# Swapping residues on a nanobody against GTNG_1419

The starting design is a 125-residue nanobody aimed at the UPF0346 protein GTNG_1419 from Geobacillus, or possibly one domain of it. The structures here are modeled, so read every effect on binding as a prediction, not a measurement.

Target: MEKSFYRYLLRFRHGYEEDPVVRFANGAYDDHGFPKGSADYEELSGYLELNGDYLESMVIFDELWEQFLHET

Starting nanobody: QVQLVESGGGVVQTGDSLMLSCTVSGHDFRIEVSGWFRQTPRKQREFVAAIRNIGDTTIYGNSVKGRFTVSRDNAKNMVYLRMNSLKPEDTAVYFCAVRVVLGPLIPGPEDFDYWGQGTQVTVSS

This is the structural model for those sequences.
């Protein structure tokens, strides 16, 4: 299986609506410009800083990224 | 084996504050979510609060939002629930629970892997 943060993140779409992790996943799913094939932290981080209004804080992305790396 | 032990329950008066503690022991894995539920006779277990490992994000049930605070001390393997402005309707058995599986928070009992035995909180009018 190819490693994809986007595919990993999509697993988080269904849950408590006020969970910022659920909001991030659904925001990314609805974001047509999301770099879906990226496995590059700097590319994803840069994109989210400029375009990630659905992401409450970059800490959430950073922690999910670390857990993605540890699981895959 | 993973063990969760709640403490701090008791009888208090309307308007009082109380802090519940939960000691989590016997594990060698990362706790992803720590949470609190409560139950009264004849009612389903109600979600109270949770704190996620990711960003220390906290989530509250509507009935306790603004009055209760969940927190965690990872160095001590402790989870806390500070309860302010207590009301008689807060009377319940309070349960600590943890989840070790990475995933979205679903605030139902099925989402949690390990449970404590519960501690009674009684709020007198």
């Amino acid at each position: 299986m190819e490693k994809s943060f986007y595919r990993y993140l999509l697993r988080f779409r269904h849950g408590y609506e006020e969970d910022p992790v659920v909001r991030f996943a659904n925001g990314a799913y609805d974001d047509h410009g999301f770099p879906k094939g990226s496995a590059d932290y700097e590319e994803l981080s840069g994109y989210l800083e400029l375009n990630g209004d659905y992401l409450e804080s970059m800490v959430i992305f950073d922690e999910l990224w670390e857990q993605f790396l540890h699981e895959t | 084996q993973v063990q969760l032990v709640e403490s701090g329950g008791g009888v208090v008066q309307t308007g009082d504050s109380l802090m519940l503690s939960c000691t989590v022991s016997g594990h060698d894995f990362r706790i992803e979510v720590s949470g609190w539920f409560r139950q009264t006779p004849r009612k389903q277990r109600e979600f109270v609060a949770a704190i996620r490992n990711i960003g220390d994000t906290t989530i509250y049930g509507n009935s306790v939002k603004g009055r209760f605070t969940v927190s965690r001390d990872n160095a001590k393997n402790m989870v806390y629930l500070r309860m302010n402005s207590l009301k008689p309707e807060d009377t319940a058995v309070y349960f600590c629970a943890v989840r070790v599986v990475l995933g979205p928070l679903i605030p139902g009992p099925e989402d949690f892997d390990y449970w404590g035995q519960g501690t009674q909180v009684t709020v007198s009018s």

Numbering runs sequentially along each chain, without an antibody scheme. The nanobody's CDR2 loop rests against helical target residues, including Pro20, Val21, Ile60 and Glu63, and forms a salt bridge to the target's Asp19. CDR3 reaches the target's Phe12, Gln67 and the loop around Tyr16. In the framework, Lys65 pairs with target Glu18.

Every swap is in the nanobody. Each design is built on and compared with the parent, the best design so far.

## Design 1: Pro52, Ser103, Pro106

This design has proline in place of Arg52, serine in place of Gly103 and proline in place of Ile106. Arg52 pairs with target Asp19 and lies against Val21; the other two only graze the target. Would ordering it give me a better binder?

Result: No, a worse binder is predicted, with no reliable pose. Losing the salt bridge is a plausible cause, though the new prolines also constrain both loops.

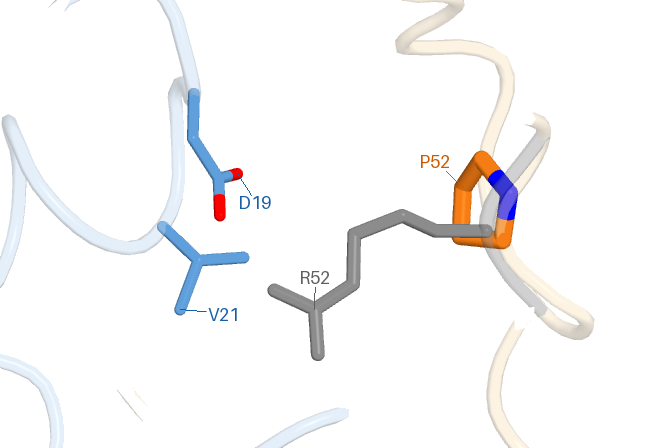
Proline in place of Arg52 near target Asp19 and Val21, overlaid on the parent's pose, with the old side chain gray, the new one orange and target residues blue. Only one of the repeated predictions is pictured each time, with dashes for its possible hydrogen bonds; the text follows the consensus of the predictions, so the two can differ.

## Design 2: Lys30, Asp32, Asp57, Pro106

Here we have lysine in place of Arg30, aspartate in place of both Glu32 and Thr57, and proline in place of Ile106. Only Thr57 makes firm contact, with target Pro20. Does binding go up, go down or stay flat?

Result: Down, in the model, and the pose is uncertain. A charged aspartate may suit the nonpolar surface around target Pro20 poorly.

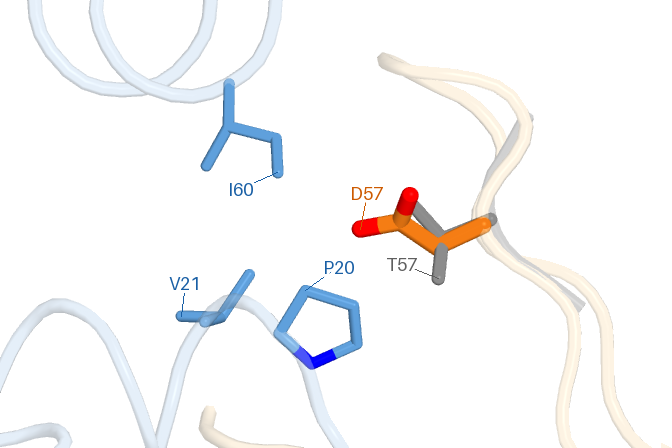
Aspartate in place of Thr57, overlaid on the parent's pose near target Pro20, Val21 and Ile60.

## Design 3: Leu54, Phe59, Glu102, Leu103

The swaps are leucine in place of both Ile54 and Gly103, phenylalanine in place of Ile59 and glutamate in place of Leu102. Ile54 touches target Ile60 and Glu63, Ile59 target Tyr16 and Asp19, and Leu102 target Gln67. What happens to the interaction?

Result: It is predicted to loosen, and no convincing pose emerges. Several packing residues change together, so none can be singled out.

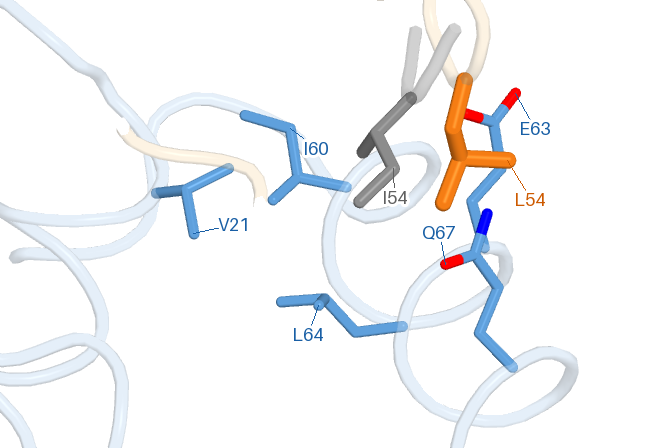
Leucine in place of Ile54, overlaid on the parent's pose near target Ile60, Glu63 and Leu64.

## Design 4: Ser30, Tyr105, Trp107

This one puts serine in place of Arg30, tyrosine in place of Leu105 and tryptophan in place of Pro107. Leu105 hydrogen-bonds through its backbone to target Tyr16 and Asp19, and Pro107 rests on that tyrosine. Is this a gain-of-binding variant?

Result: No, it is expected to lose binding, and its placement is unclear. Two large rings together may crowd the target's loop.

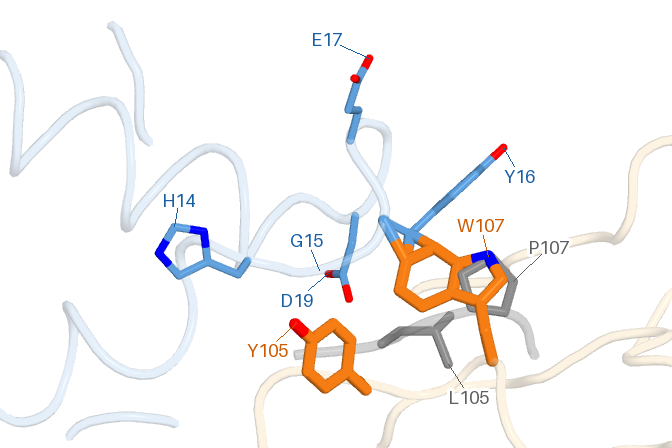
Tyrosine in place of Leu105 and tryptophan in place of Pro107, near target His14, Tyr16 and Asp19.

## Design 5: Ile30, Glu104, Ile105

Now take isoleucine in place of both Arg30 and Leu105, with glutamate in place of Pro104, which sits against target Phe12. True or false: would this boost affinity?

Result: False; predicted affinity goes down, without a dependable pose. Glutamate may be a poor partner for that aromatic ring.

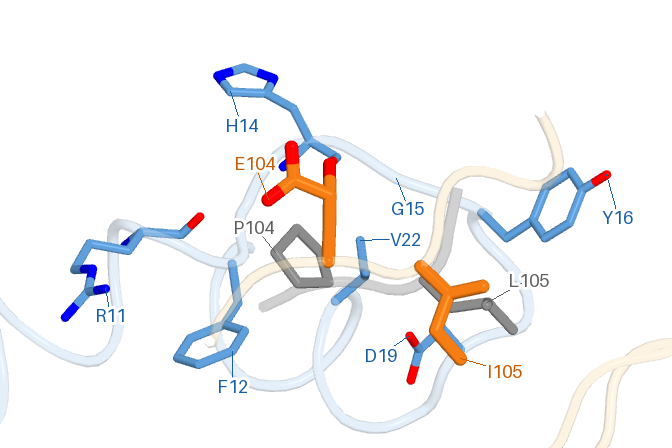
Glutamate in place of Pro104 and isoleucine in place of Leu105, near target Phe12, Tyr16 and Asp19.

## Design 6: Gln32, Ser53, Ala55, Lys105

This design carries glutamine in place of Glu32, serine in place of Asn53, alanine in place of Gly55 and lysine in place of Leu105. The first two lack steady contacts, Gly55 brushes target Val59, and Leu105 holds the target's loop. Which way is binding pushed?

Result: Downward, by prediction. With no trustworthy pose, there are no new contacts to explain why.

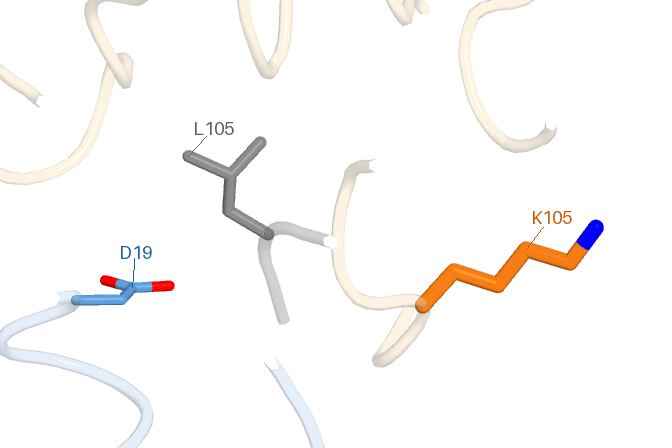
Lysine in place of Leu105, overlaid on the parent's pose near target Asp19.

## Design 7: Pro53, Met102, Gly104, Phe105

Here the swaps are proline in place of Asn53, methionine in place of Leu102, glycine in place of Pro104 and phenylalanine in place of Leu105. The CDR3 trio touches target Gln67, Phe12 and the Tyr16 loop, respectively. Would ordering this get me a better binder?

Result: No, a roughly equivalent one is predicted. Met102 lies against target Tyr8, Arg11 and Phe12, while Gly104 makes only glancing contacts. Phe105 keeps the backbone bond to target Tyr16 but loses Asp19. Gains and losses seem to cancel, and the parent stays.

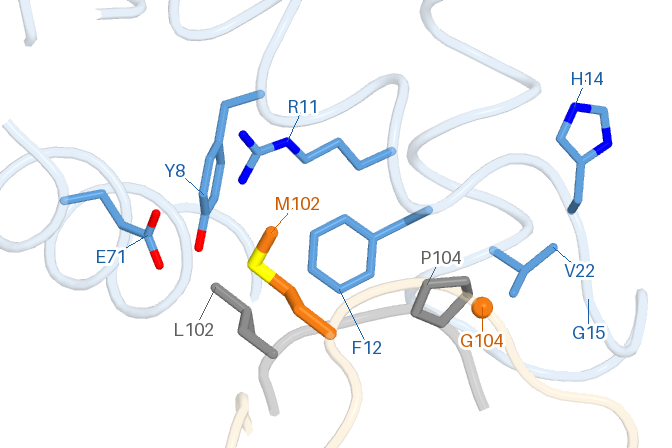
Methionine in place of Leu102 and glycine in place of Pro104, near target Tyr8, Arg11 and Phe12.

## Design 8: Lys30, Leu54, Ala102

Consider lysine in place of Arg30, leucine in place of Ile54 and alanine in place of Leu102. The latter two positions lean on the target helix carrying Glu63 and Gln67. Up, down or flat?

Result: Down, as computed, with the pose unresolved. Reshaping one side chain and shortening another may weaken packing along that helix.

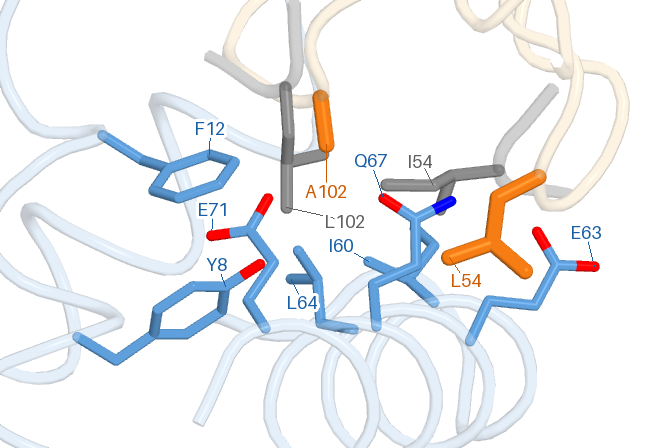
Leucine in place of Ile54 and alanine in place of Leu102, overlaid on the parent's pose near target Phe12, Ile60 and Gln67.

## Design 9: Lys30, Glu101, Gln105

This design has lysine in place of Arg30, glutamate in place of Val101 and glutamine in place of Leu105. Only Leu105 steadily touches the target, at Tyr16 and Asp19. What does this do to the interaction?

Result: The modeled interaction loosens. The nanobody has no clear placement, so the cause remains open.

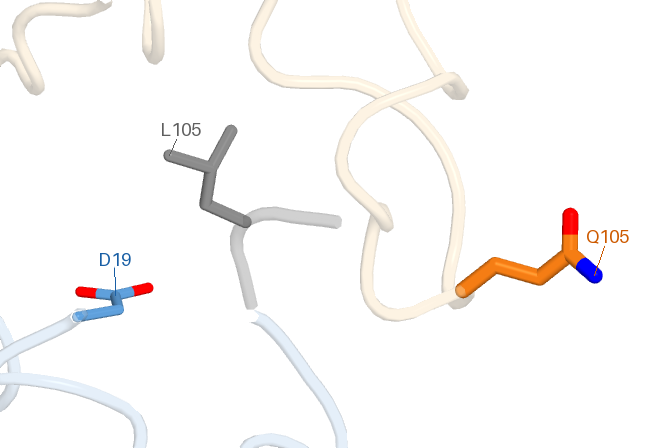
Glutamine in place of Leu105, overlaid on the parent's pose near target Asp19.

## Design 10: Thr28, Ala55, Ile57

Take threonine in place of Asp28, alanine in place of Gly55 and isoleucine in place of Thr57. Asp28 has no steady contact, Gly55 skims target Val59, and Thr57 rests on target Pro20. Does this count as a gain-of-binding variant?

Result: Yes, a large gain is predicted, and this becomes the parent. Ala55 packs against target Val59 and Ile60, and its backbone hydrogen-bonds to Glu63. Ile57 spans target Pro20 and Ile60, while Thr28 still makes no steady contact. Better coverage of this nonpolar patch is the likely reason, though no swap is isolated and Ala55 did not rescue design 6.

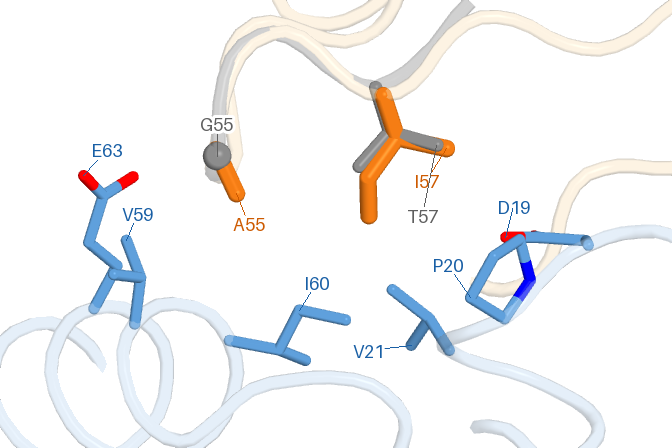
Isoleucine in place of Thr57 and alanine in place of Gly55, near target Pro20, Val59, Ile60 and Glu63.

## Design 11: Lys30, Thr59, Met102, Tyr103

The swaps are lysine in place of Arg30, threonine in place of Ile59, methionine in place of Leu102 and tyrosine in place of Gly103. Ile59 meets target Tyr16 and Asp19, and Leu102 now meets target Phe12 and Gln67; the others touch lightly. True or false: does affinity rise?

Result: False; predicted affinity falls sharply, leaving no reliable pose. Met102 was tolerated in design 7, so the smaller, polar Thr59 or bulky Tyr103 may matter more.

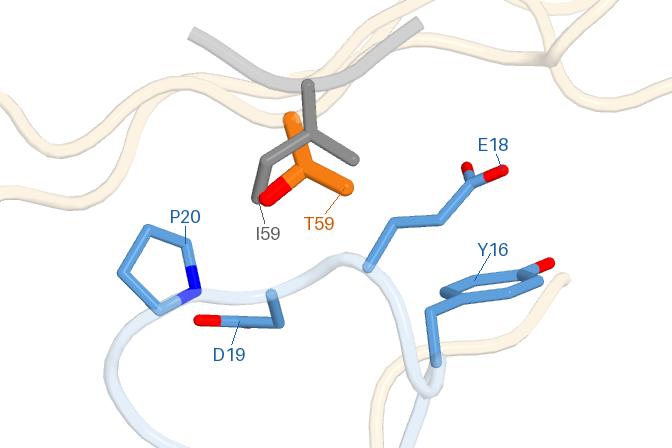
Threonine in place of Ile59, near target Tyr16, Glu18 and Asp19.

## Design 12: Lys30, Val54, Val59, Arg107

Here we have lysine in place of Arg30, valine in place of both Ile54 and Ile59, and arginine in place of Pro107. Ile54 contacts target Ile60 and Glu63, while Ile59 and Pro107 share target Tyr16. In which direction does binding move?

Result: Steeply downward, the model says, and the pose is in doubt. Trimming both isoleucines could leave gaps in the packing.

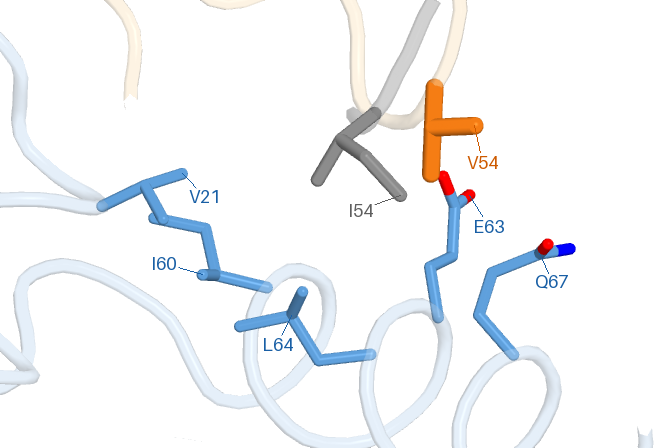
Valine in place of Ile54, overlaid on the parent's pose near target Ile60, Glu63 and Leu64.

## Design 13: Leu55, Phe57, Val59, Glu102

This one puts leucine in place of Ala55, phenylalanine in place of Ile57, valine in place of Ile59 and glutamate in place of Leu102. The first two cover target Ile60, Ile59 touches target Tyr16 and Asp19, and Leu102 target Phe12 and Gln67. Would I be ordering a better binder?

Result: No, a far worse one is predicted. Phe57 leaves target Pro20 and Ile60 for Tyr16, Glu18 and Asp19. Ile54 shifts to target Phe12, Leu64 and Gln67, Glu102 hydrogen-bonds to target Tyr8, and Leu105 loses its backbone bond to target Tyr16. The bulkier CDR2 may push the nanobody out of register.

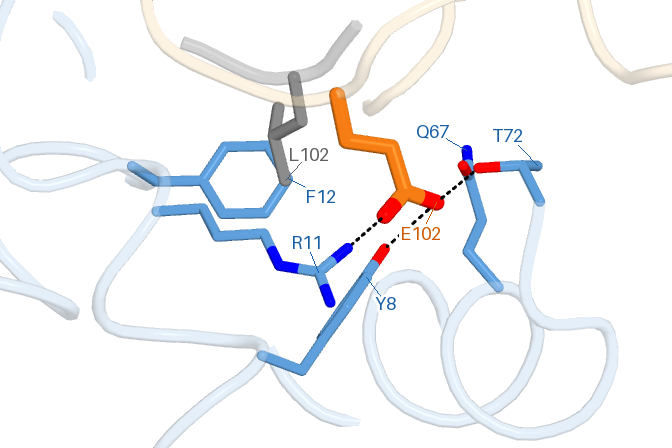
Glutamate in place of Leu102 near target Tyr8, Phe12 and Gln67, with the parent overlaid on the new pose.

## Design 14: Gly52, Ala59, Arg102, Leu106

Consider glycine in place of Arg52, alanine in place of Ile59, arginine in place of Leu102 and leucine in place of Ile106. Arg52 and Ile59 both contact target Asp19, Leu102 sits on target Phe12 and Gln67, and Ile106 grazes the target's loop. Is binding up, down or flat?

Result: Far down, by prediction, with no settled pose. Removing the salt bridge and the packing beside it probably contributes.

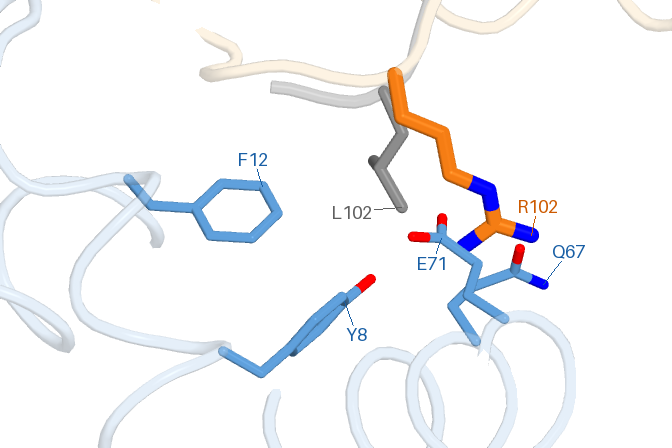
Arginine in place of Leu102, overlaid on the parent's pose near target Tyr8, Phe12 and Gln67.

## Design 15: Ser53, Gln99, Gln105, Arg107

This design carries serine in place of Asn53, glutamine in place of both Arg99 and Leu105, and arginine in place of Pro107. Asn53 brushes target Glu63, Arg99 lacks steady contact, and the other two hold the target's Tyr16 loop. What becomes of the interaction?

Result: It is predicted to tighten greatly, making this the parent. Gln105 trades leucine's contacts for a hydrogen bond to the backbone of target His14, and Arg107 lies against target Tyr16. Arg30 gains packing on target Gln67 and Ile54 on target Leu64, while Pro104 loses packing on target His14. Polar side chains may suit this loop, but Ser53, Gln105 and Arg107 each appeared in poorer designs, so context seems to matter.

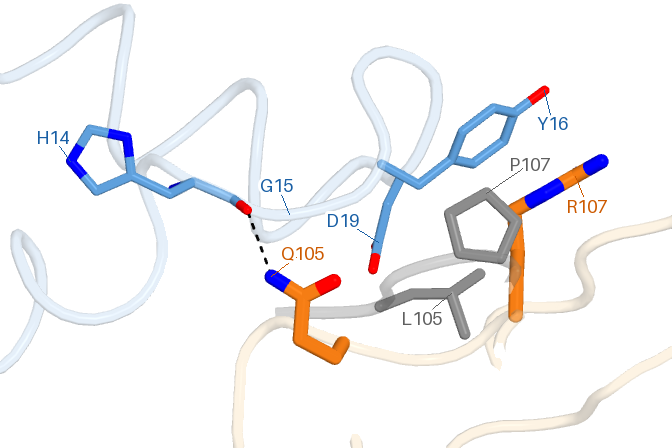
Glutamine in place of Leu105 and arginine in place of Pro107, near target His14, Tyr16 and Asp19.

## Design 16: Val55, Ile102, Ala104

The swaps are valine in place of Ala55, isoleucine in place of Leu102 and alanine in place of Pro104. Ala55 contacts target Ile60 and Glu63, and the other two share target Phe12. Is this a gain-of-binding variant?

Result: No, a large loss is expected, and the pose is unreliable. Valine may crowd the target's helix while the CDR3 swaps disturb packing on its Phe12.

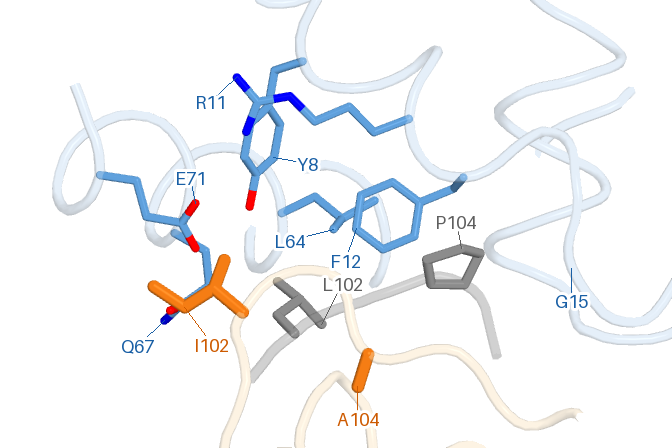
Isoleucine in place of Leu102 and alanine in place of Pro104, overlaid on the parent's pose near target Phe12 and Gln67.

## What this target wants

Design 15, which also carries the swaps of design 10, is the best overall. It has a confidently modeled interface and is predicted to bind far better than the start.

Final nanobody: QVQLVESGGGVVQTGDSLMLSCTVSGHTFRIEVSGWFRQTPRKQREFVAAIRSIADITIYGNSVKGRFTVSRDNAKNMVYLRMNSLKPEDTAVYFCAVQVVLGPQIRGPEDFDYWGQGTQVTVSS

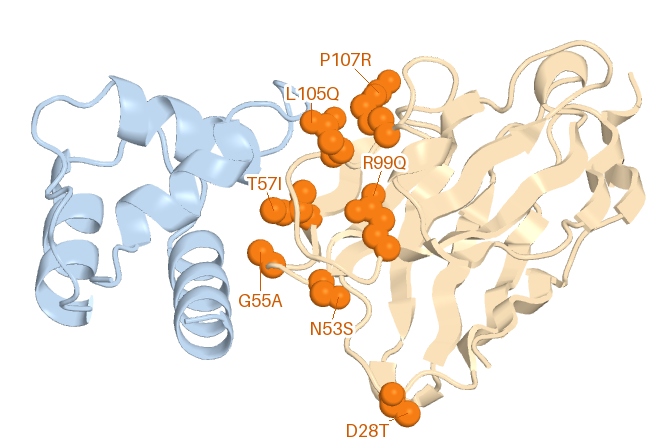
The final complex, with the target pale blue, the nanobody pale orange and side chains that differ from the start as orange spheres.

The predictions favor a closely fitted, nonpolar CDR2: Ile54 against target Glu63 and Leu64, a small Ala55 on target Ile60, Ile57 across target Pro20 and Ile60, and Ile59 on target Tyr16 and Asp19. They also favor keeping the salt bridges from Arg52 to target Asp19 and from Lys65 to target Glu18.

In CDR3, the favored arrangement has Leu102 and Pro104 covering target Phe12, polar Gln105 bonding to the backbone of target His14, and the long Arg107 against target Tyr16. From CDR1, Arg30 rests on target Gln67.

Designs are predicted to fare worse when they replace Arg52, Ile54 or Ile59, enlarge position 55 beyond alanine, or put a charge at 57, 102 or 104. Every swap came with others, so these preferences describe combinations rather than the effect of any single residue.